# Nanobody variants at a helical site on 6-carboxy-5,6,7,8-tetrahydropterin synthase

A glutamate projects from a helix of bacterial 6-carboxy-5,6,7,8-tetrahydropterin synthase, placing a negative charge among largely nonpolar neighbours. A nanobody (VHH) of 118 residues is modelled against this helix and the nearby strand and loops. All structures and binding outcomes are computed, and only experiments could confirm them.

Target sequence: MPSRMTCRQVQSQRATSRGGGRVMGAGYAAPMPSQPSSQSTRHSVTVERQRLRFAAGHFATFADELEPIHGHNYDVFVEVVGPLTDESWVIDFSLLKRLTREVCETLDHKFLLQMDSRALTITDDDTHYLIQYQDELSYRLPKHDVAALPIDNSTAERLSQYIAGQLIEALQLSGPQGLARLRVGVEEMPGQAAWFETDL

Starting binder: EVQLVESGGGVVQPGGSLRLSCAASGFTVELFNLAWYRQAAGIERELIASISFTGGTKYVDSVKGRFTISRDNSENTMYLQMNSLRAEDTGLYYCARFNFLLNEFAYWGQGTLVTVSS

Co-folded model of the target and the binder:
């Protein structure tokens, strides 16, 4: 069971779709808070839930023991921190939701296979991944059913980090400049979420 | 903007060692897959080593046991330690970063020249 990271409640500024949101920069002058430095007087945007999910199968390892194959309906949460644009939003909610949904679609209805596992030996042929555990062939999975991920374990923590990498790439191509921070949460069961966060 | 700057190339005798560096800016090396490619004169670039964002490493057979890819997340820099160098290792060495949307290595440095000659 992956450990749960304490979710920090961040006041999000709702960026309404085109024609909404007004430019208000007054919050940028916030003084030194106990956690972010005084230079981080910024606003945040969160997207979550509806259509920001994927259903996938997986197995993880605990203390070198491979768990039985099973699946979850994963919910994905994304928080972006940055300065306001001239239209008083950090990033368009519709854009952030679309980018997050596209990442979820790459994982949806797939088996999440940890290609860098230390506990598994994974080889492939033209059509299948062949997965050995403790020197025995344990699974043979068609490649088209697999999301072959560059992770060492298919924990919620590693998935949140992987999804963050995908979103950073998408944000660099499509997002506004000057974004400051990204947080990605992956929830595999209600109330059990792991978070990854990074400066941008 | 994503930038990759290689350094550490030079002239070395066969059997010698070099350490190449790839300083990254515009992204955090910890979050991305990175690679070293090598280009000999008149030949297409070839992947020689890669490191995934979780730390998994892969090498082509011709360099296994001689080259080691690594990274230092605190310096935002990737390295290639090259030992037991051979004449056929001569070429331009490029660092590269994976583009997760294109599913390929798509960001490149300018290259650093390694010459192995007796």
């Amino acid at each position: 069971m992956p450990s749960r990271m304490t979710c920090r409640q961040v006041q999000s500024q709702r960026a309404t779709s085109r024609g909404g949101g007004r430019v208000m920069g007054a919050g940028y002058a916030a003084p030194m808070p106990s956690q972010p430095s005084s230079q981080s007087t910024r606003h945040s945007v969160t997207v979550e839930r509806q259509r920001l999910r994927f259903a996938a199968g997986h197995f993880a390892t605990f203390a070198d023991e491979l768990e039985p194959i099973h699946g979850h309906n994963y919910d994905v949460f994304v928080e972006v921190v940055g300065p306001l644009t001239d239209e008083s939003w950090v990033i368009d909610f519709s854009l952030l939701k679309r980018l997050t949904r596209e990442v979820c679609e790459t994982l949806d209805h797939k088996f999440l296979l940890q290609m860098d596992s230390r506990a598994l030996t994974i080889t492939d042929d033209d059509t299948h991944y062949l997965i050995q555990y403790q020197d025995e062939l344990s699974y043979r999975l068609p490649k088209h059913d697999v999301a072959a991920l560059p992770i060492d374990n298919s924990t919620a923590e590693r998935l949140s980090q992987y999804i963050a990498g995908q979103l950073i790439e998408a944000l660099q191509l499509s997002g506004p400049q000057g974004l400051a921070r990204l947080r990605v949460g992956v929830e595999e069961m209600p109330g059990q979420a792991a978070w990854f966060e990074t400066d941008l | 903007e994503v930038q990759l700057v290689e350094s550490g190339g030079g002239v070395v005798q066969p059997g010698g060692s070099l350490r190449l560096s790839c300083a990254a800016s515009g992204f955090t090396v910890e979050l991305f897959n990175l690679a070293w490619y090598r280009q000999a004169a008149g030949i297409e670039r070839e992947l020689i080593a890669s490191i995934s964002f979780t730390g998994g490493t892969k090498y082509v057979d011709s360099v296994k046991g001689r080259f080691t890819i690594s990274r230092d997340n605190s310096e935002n820099t990737m390295y290639l330690q090259m030992n037991s160098l051979r004449a056929e290792d001569t070429g331009l060495y490029y660092c590269a970063r994976f583009n997760f949307l294109l599913n390929e290595f798509a960001y490149w440095g300018q290259g650093t020249l390694v010459t192995v000659s007796s």

Numbering is sequential along each chain and follows no antibody scheme. The target's glutamate, Glu169, forms a salt bridge with Arg97 and a hydrogen bond with Tyr107 in the binder's third binding loop, CDR3. CDR1 lies against target Ile168, Phe196 and Thr198, while CDR2 reaches the target loops carrying Asp116 and Pro150. Each step is compared with the parent sequence, meaning the best design up to that point.

## CDR1 at the strand and CDR3 at the helix

In the first step, L31F is predicted to render the binder neither more nor less potent at binding the target. Leu31 in CDR1 rests against target Phe196 and Thr198, and phenylalanine meets the same residues, so the larger ring appears to add little. Elsewhere, target Asp116 gains a salt bridge to binder Lys58 and loses its hydrogen bond to binder Thr54. The parent sequence is retained.

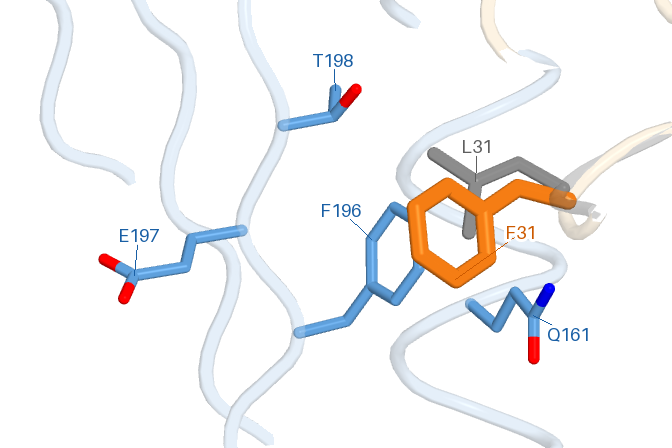
L31F beside target Phe196 and Thr198, with the old binder laid onto the new pose, the old side chain in gray, the new one in orange and target residues in blue. These views use one predicted model apiece and draw its polar contacts as dashes; the text counts only contacts that most of the models share.

Relative to the parent sequence, N99R is expected to bind worse. Asn99 in CDR3 only grazes target Glu169. An arginine might seem a natural partner for that acid, but the variant has no reliable modelled pose. One possibility is that a long cation fits poorly where binder Arg97 already supplies a positive charge. Asn99 stays.

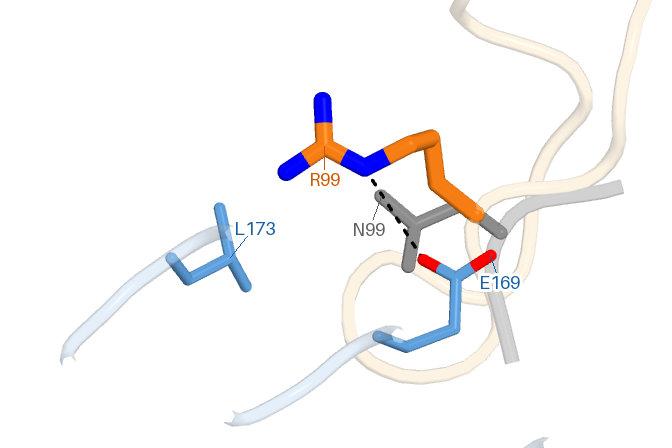
N99R near target Glu169 and Leu173.

## CDR2 and its neighbours at the target loops

With T54S/N99R in place, predicted binding falls. Thr54 in CDR2 hydrogen bonds to target Asp116 and the Pro150 backbone and lies against Ile151 and Arg158. Serine keeps the hydroxyl, but the variant cannot be placed with confidence and is dropped. Because N99R is unfavorable alone, this step says little about serine itself.

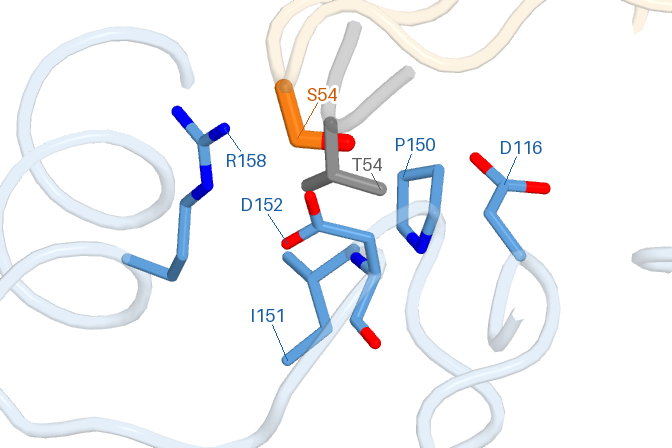
T54S among target Asp116, Pro150, Ile151 and Arg158.

The N33Y/F53W change is computed to be about neutral for binding. In CDR1, Tyr33 leans on target Pro150, which Asn33 scarcely reaches. In CDR2, Trp53 keeps the contacts of Phe53 with target Pro150, Ile151, Gln161 and Tyr162 and adds a hydrogen bond to the Pro150 backbone. However, binder Ser52 and Thr54 lose their hydrogen bonds to target Asp116, and Thr54 leaves Ile151. The gains and losses plausibly cancel, and neither replacement is kept.

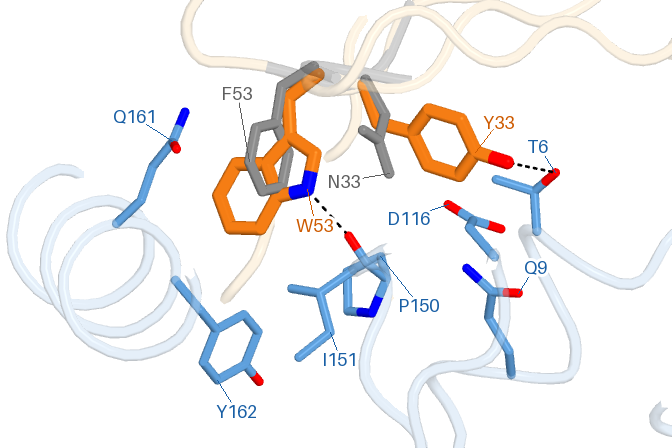
N33Y/F53W near target Asp116, Pro150, Ile151 and Tyr162, with the old binder laid onto the new pose.

Should T54R be made, recognition of the target is predicted to deteriorate. Arginine removes the short hydroxyl side chain that bonds to target Asp116 and the Pro150 backbone, and no dependable pose emerges. Its length and charge may be unwelcome beside target Arg158. The starting binder remains the parent sequence.

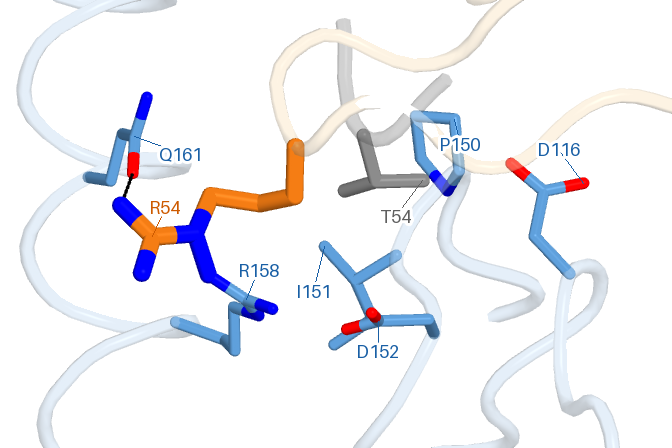
T54R near target Asp116, Asp152 and Arg158.

## CDR1 between helix and strand

L31P renders the binder more potent at binding the target, according to the prediction. Binder Pro31 keeps the contact with target Phe196 and exchanges Thr198 for Ile168 on the helix, while binder Glu30 also settles against Phe196. Proline restricts the backbone and may hold CDR1 in a shape suited to this nonpolar patch. The replacement is carried forward.

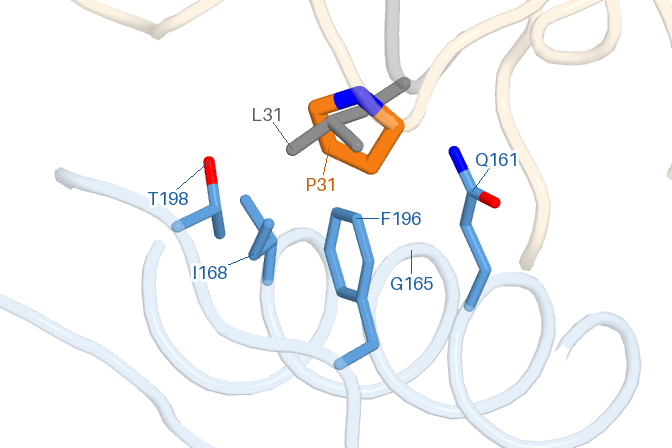
L31P near target Ile168, Phe196 and Thr198.

Relative to the new parent sequence, P31L/N99D is expected to bind far worse. It removes the proline from target Ile168 and Phe196 and puts an acid near target Glu169, leaving no trustworthy pose. The return to leucine presumably gives up the preceding gain, and charge repulsion may add to the loss. The pair is discarded.

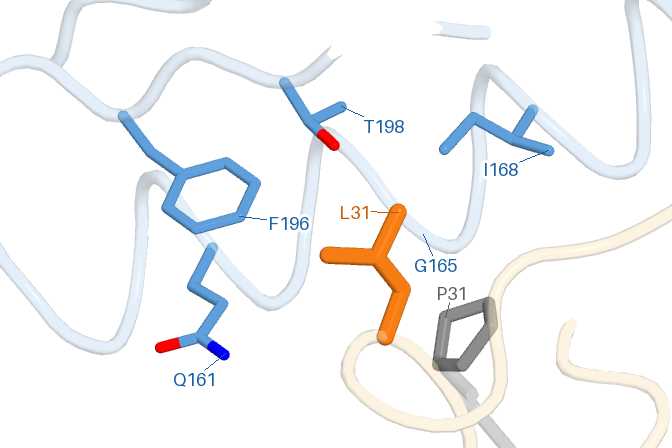
P31L near target Gly165, Ile168 and Phe196.

## The helix face and its margins

With S52Q/F100Y in place, modelled binding falls. Ser52 in CDR2 only brushes target Asp116 in this parent's pose, whereas the longer glutamine lies against it. In CDR3, Tyr100 keeps the contacts of Phe100 with target Tyr162, Gly165 and Gln166 and reaches Pro150, but loses the packing and backbone hydrogen bond to Glu169. That loss may matter, although the two replacements cannot be judged separately. Neither is adopted.

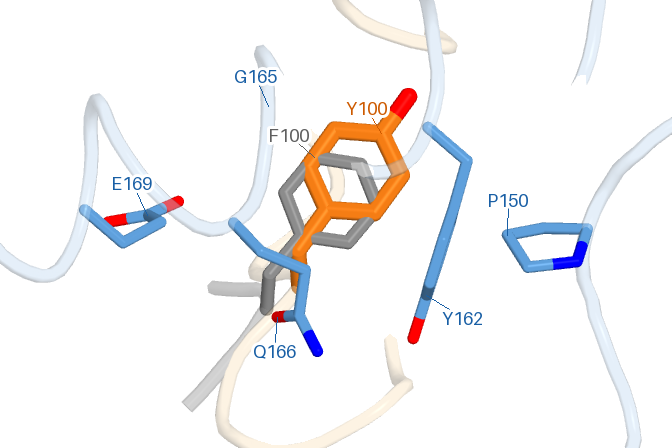
F100Y near target Pro150, Tyr162, Gln166 and Glu169.

The N99D change is predicted to hurt binding severely. Aspartate is close in size to binder Asn99 but carries a negative charge, so repulsion from nearby target Glu169 is a reasonable inference, although there is no reliable pose to show it. The penalty arises even with binder Pro31 present, and Asn99 is retained.

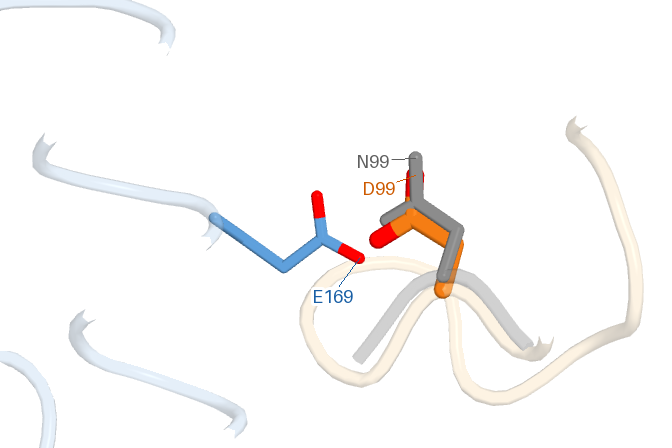
N99D beside target Glu169, with the variant laid onto the earlier design's pose.

Should G26S be made, recognition of the target is expected to deteriorate. Gly26 in CDR1 makes marginal contact with target Gln172, and serine makes no lasting contact at all. The contacts offer little explanation, though the loop may need the backbone freedom of glycine. The parent sequence is unchanged.

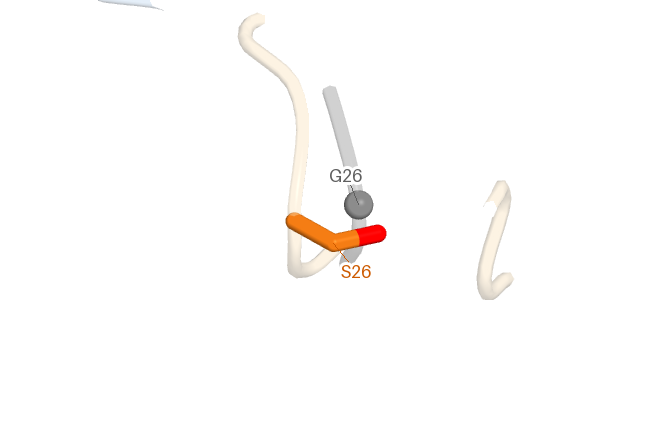
G26S, with no target residue close enough to be drawn.

## CDR1 and CDR2 along the strand and loops

T28S/T54S is predicted to render the binder more potent at binding the target. The pose shifts, and in CDR1 the hydrogen bond from position 28 moves from the backbone of target Asp199 to Thr198. In this parent's model, binder Thr54 merely rests on target Asp152 and Arg158. Ser54 keeps those contacts, adds Ile151, and hydrogen bonds to Asp116 and the backbones of Pro150 and Asp152. Losing the methyl group may let the hydroxyl sit closer to the loop, although neither replacement can take sole credit. Both enter the parent sequence.

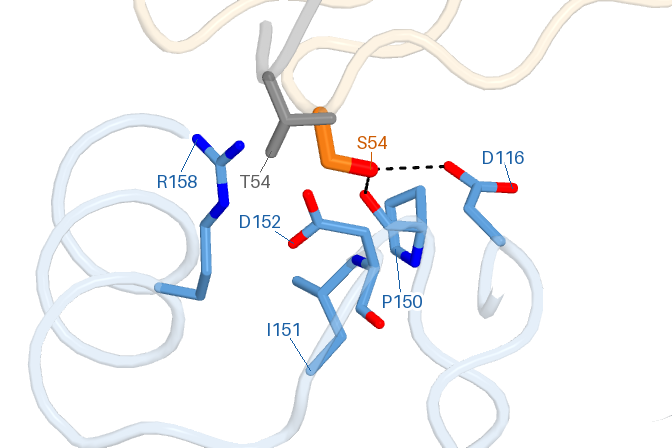
T54S among target Asp116, Pro150, Ile151, Asp152 and Arg158.

Relative to that parent sequence, G56V is computed to bind far worse. Valine presses on target Asp116, which Gly56 in CDR2 hardly touches, and the pose moves. Binder Ser52 and Ser54 lose their hydrogen bonds to Asp116, and Ser54 also loses its bond to the target's Pro150 backbone. The branched side chain seems to displace this network, and a new salt bridge from binder Lys58 to Asp116 does not compensate. Gly56 stays.

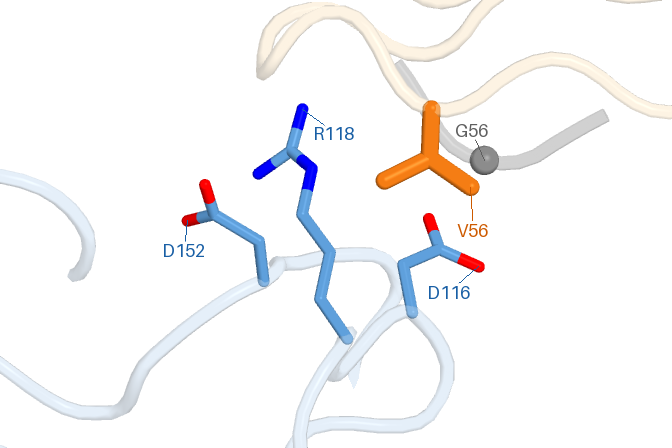
G56V near target Asp116, Arg118 and Asp152.

With S54Y in place, predicted binding falls sharply. Binder Tyr54 still bonds to target Asp116 and the Asp152 backbone, but no longer to the Pro150 backbone. Binder Phe53 comes away from target Pro150 and Tyr162, and binder Ser52 loses its bond to Asp116, which instead pairs with binder Lys58. The ring probably needs more room than CDR2 can give it, and Ser54 is retained.

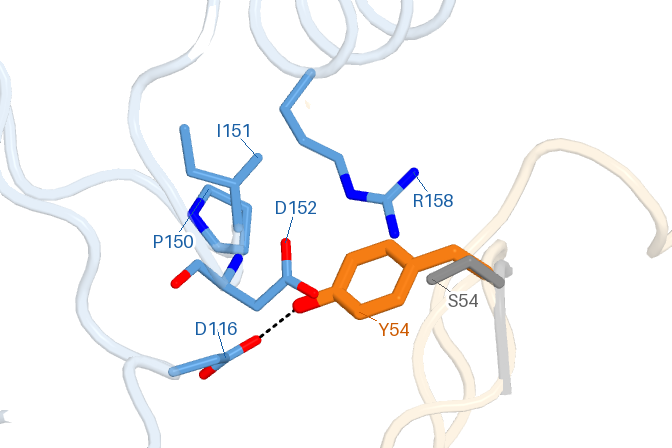
S54Y near target Asp116, Pro150 and Asp152, with the old binder laid onto the new pose.

The G26M/P31G change is expected to hurt binding greatly. In this parent sequence, binder Gly26 skims target Leu200 and binder Pro31 sits on target Gly165 and Phe196. The variant yields no convincing pose. Removing one glycine and putting another in place of a rigid proline may reshape CDR1, but the share of each replacement is unknown. Both are set aside.

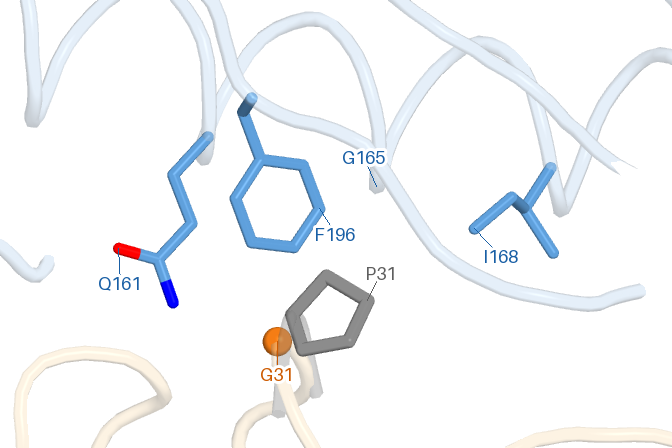
P31G near target Gly165, Ile168 and Phe196.

## CDR3 along the helix

Should F100P be made, recognition of the target is predicted to improve. Binder Pro100 keeps the contacts with target Gln166 and Glu169 but gives up Tyr162 and Gly165. As the pose shifts, binder Leu101 gains target Ala170, binder Phe32 leaves Glu169, and binder Arg97 loses a hydrogen bond to target Gln172. The contacts alone do not explain the improvement, which may come from a stiffer CDR3. Pro100 is carried forward.

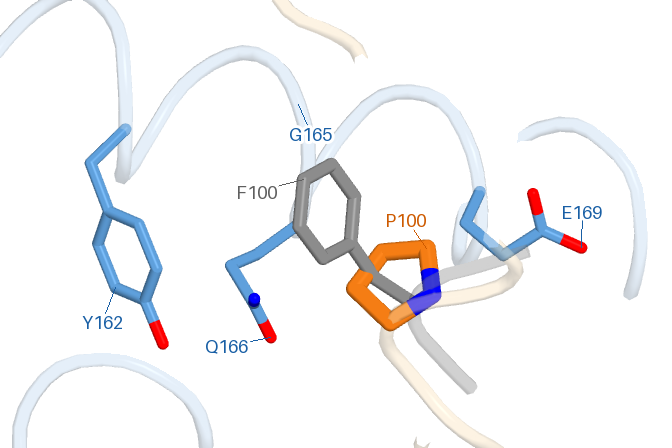
F100P near target Tyr162, Gly165, Gln166 and Glu169.

F98E is computed to render the binder more potent at binding the target. Neither residue at this CDR3 position makes a persistent target contact, so the effect is probably indirect. The pose adjusts: the backbone of binder Pro100 hydrogen bonds to target Gln166, binder Leu101 meets the same residue, and binder Ser54 gains contact with target Arg158. Glu98 joins the parent sequence.

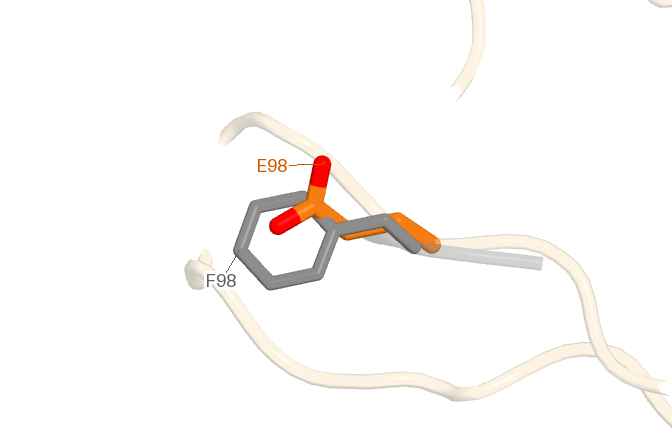
F98E, with no target residue near enough to be drawn.

Relative to the updated parent sequence, N99S is expected to bind worse. Binder Asn99 now both hydrogen bonds to target Glu169 and lies against it, whereas serine keeps only the bond. The pose shifts, and binder Pro100 loses its backbone bond to target Gln166, from which Leu101 also withdraws. Serine may be too short to support this arrangement, and it is not kept.

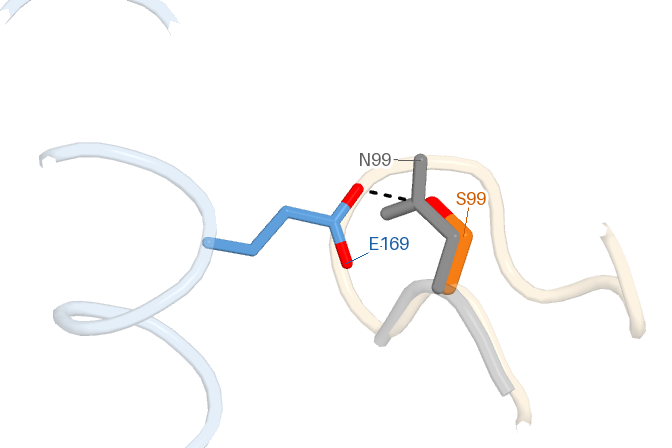
N99S beside target Glu169.

## CDR1 and the base of CDR3

With P31V/A106G in place, predicted binding falls. Binder Val31 stays on target Phe196 but trades Gly165 for Thr198, and in the shifted pose binder Leu101 leaves target Gln166. Binder position 106 has no stable target contact as either alanine or glycine. Both replacements could loosen their loops, but their effects are not separated, and neither is retained.

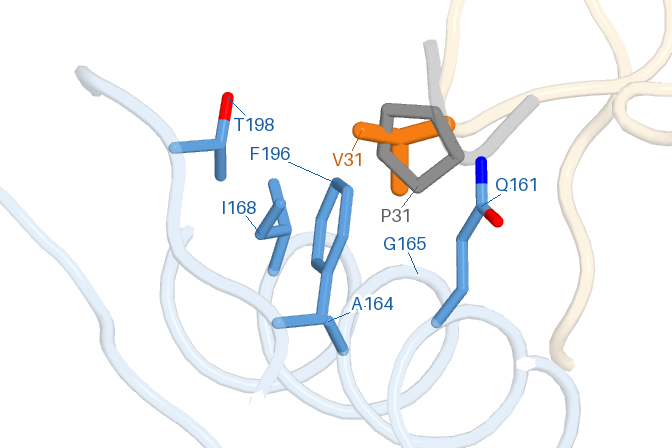
P31V near target Gly165, Phe196 and Thr198.

## The complete interface

The best design carries T28S/L31P/T54S/F98E/F100P. It is predicted to bind far better than the starting binder, and its interface is modelled with confidence.

Final binder: EVQLVESGGGVVQPGGSLRLSCAASGFSVEPFNLAWYRQAAGIERELIASISFSGGTKYVDSVKGRFTISRDNSENTMYLQMNSLRAEDTGLYYCARENPLLNEFAYWGQGTLVTVSS

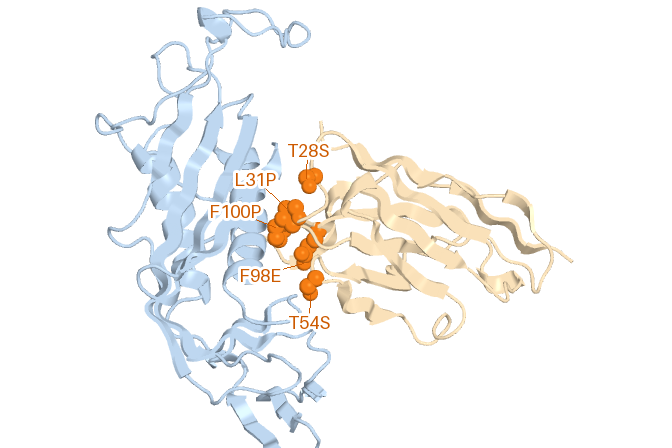
The whole final complex, with the target in pale blue, the binder in pale orange and the side chains that differ from the start as orange spheres.

At the target helix, the predictions favor surrounding Glu169 with a salt bridge from binder Arg97 and hydrogen bonds from Asn99 and Tyr107. Position 99 suits a neutral amide: arginine and serine fare worse, and aspartate far worse. Binder Pro100 and the nonpolar Leu101 cover target Gln166 and Glu169, while glutamate is preferred to phenylalanine at position 98 despite making no steady contact.

At the target loops, the predictions favor small hydroxyl side chains at binder positions 52 and 54 to bond with Asp116, and an aromatic ring at 53 against target Pro150 and Tyr162. Added bulk at 54 or 56 is best avoided. No variant that gains a salt bridge from binder Lys58 to Asp116 improves on its parent.

Near target Phe196, the predictions favor a compact, rigid proline at binder position 31, with glycine retained at 26. Across the site, they tend to reward short side chains and restrained loops, and none of the variants that enlarge a side chain improves predicted binding.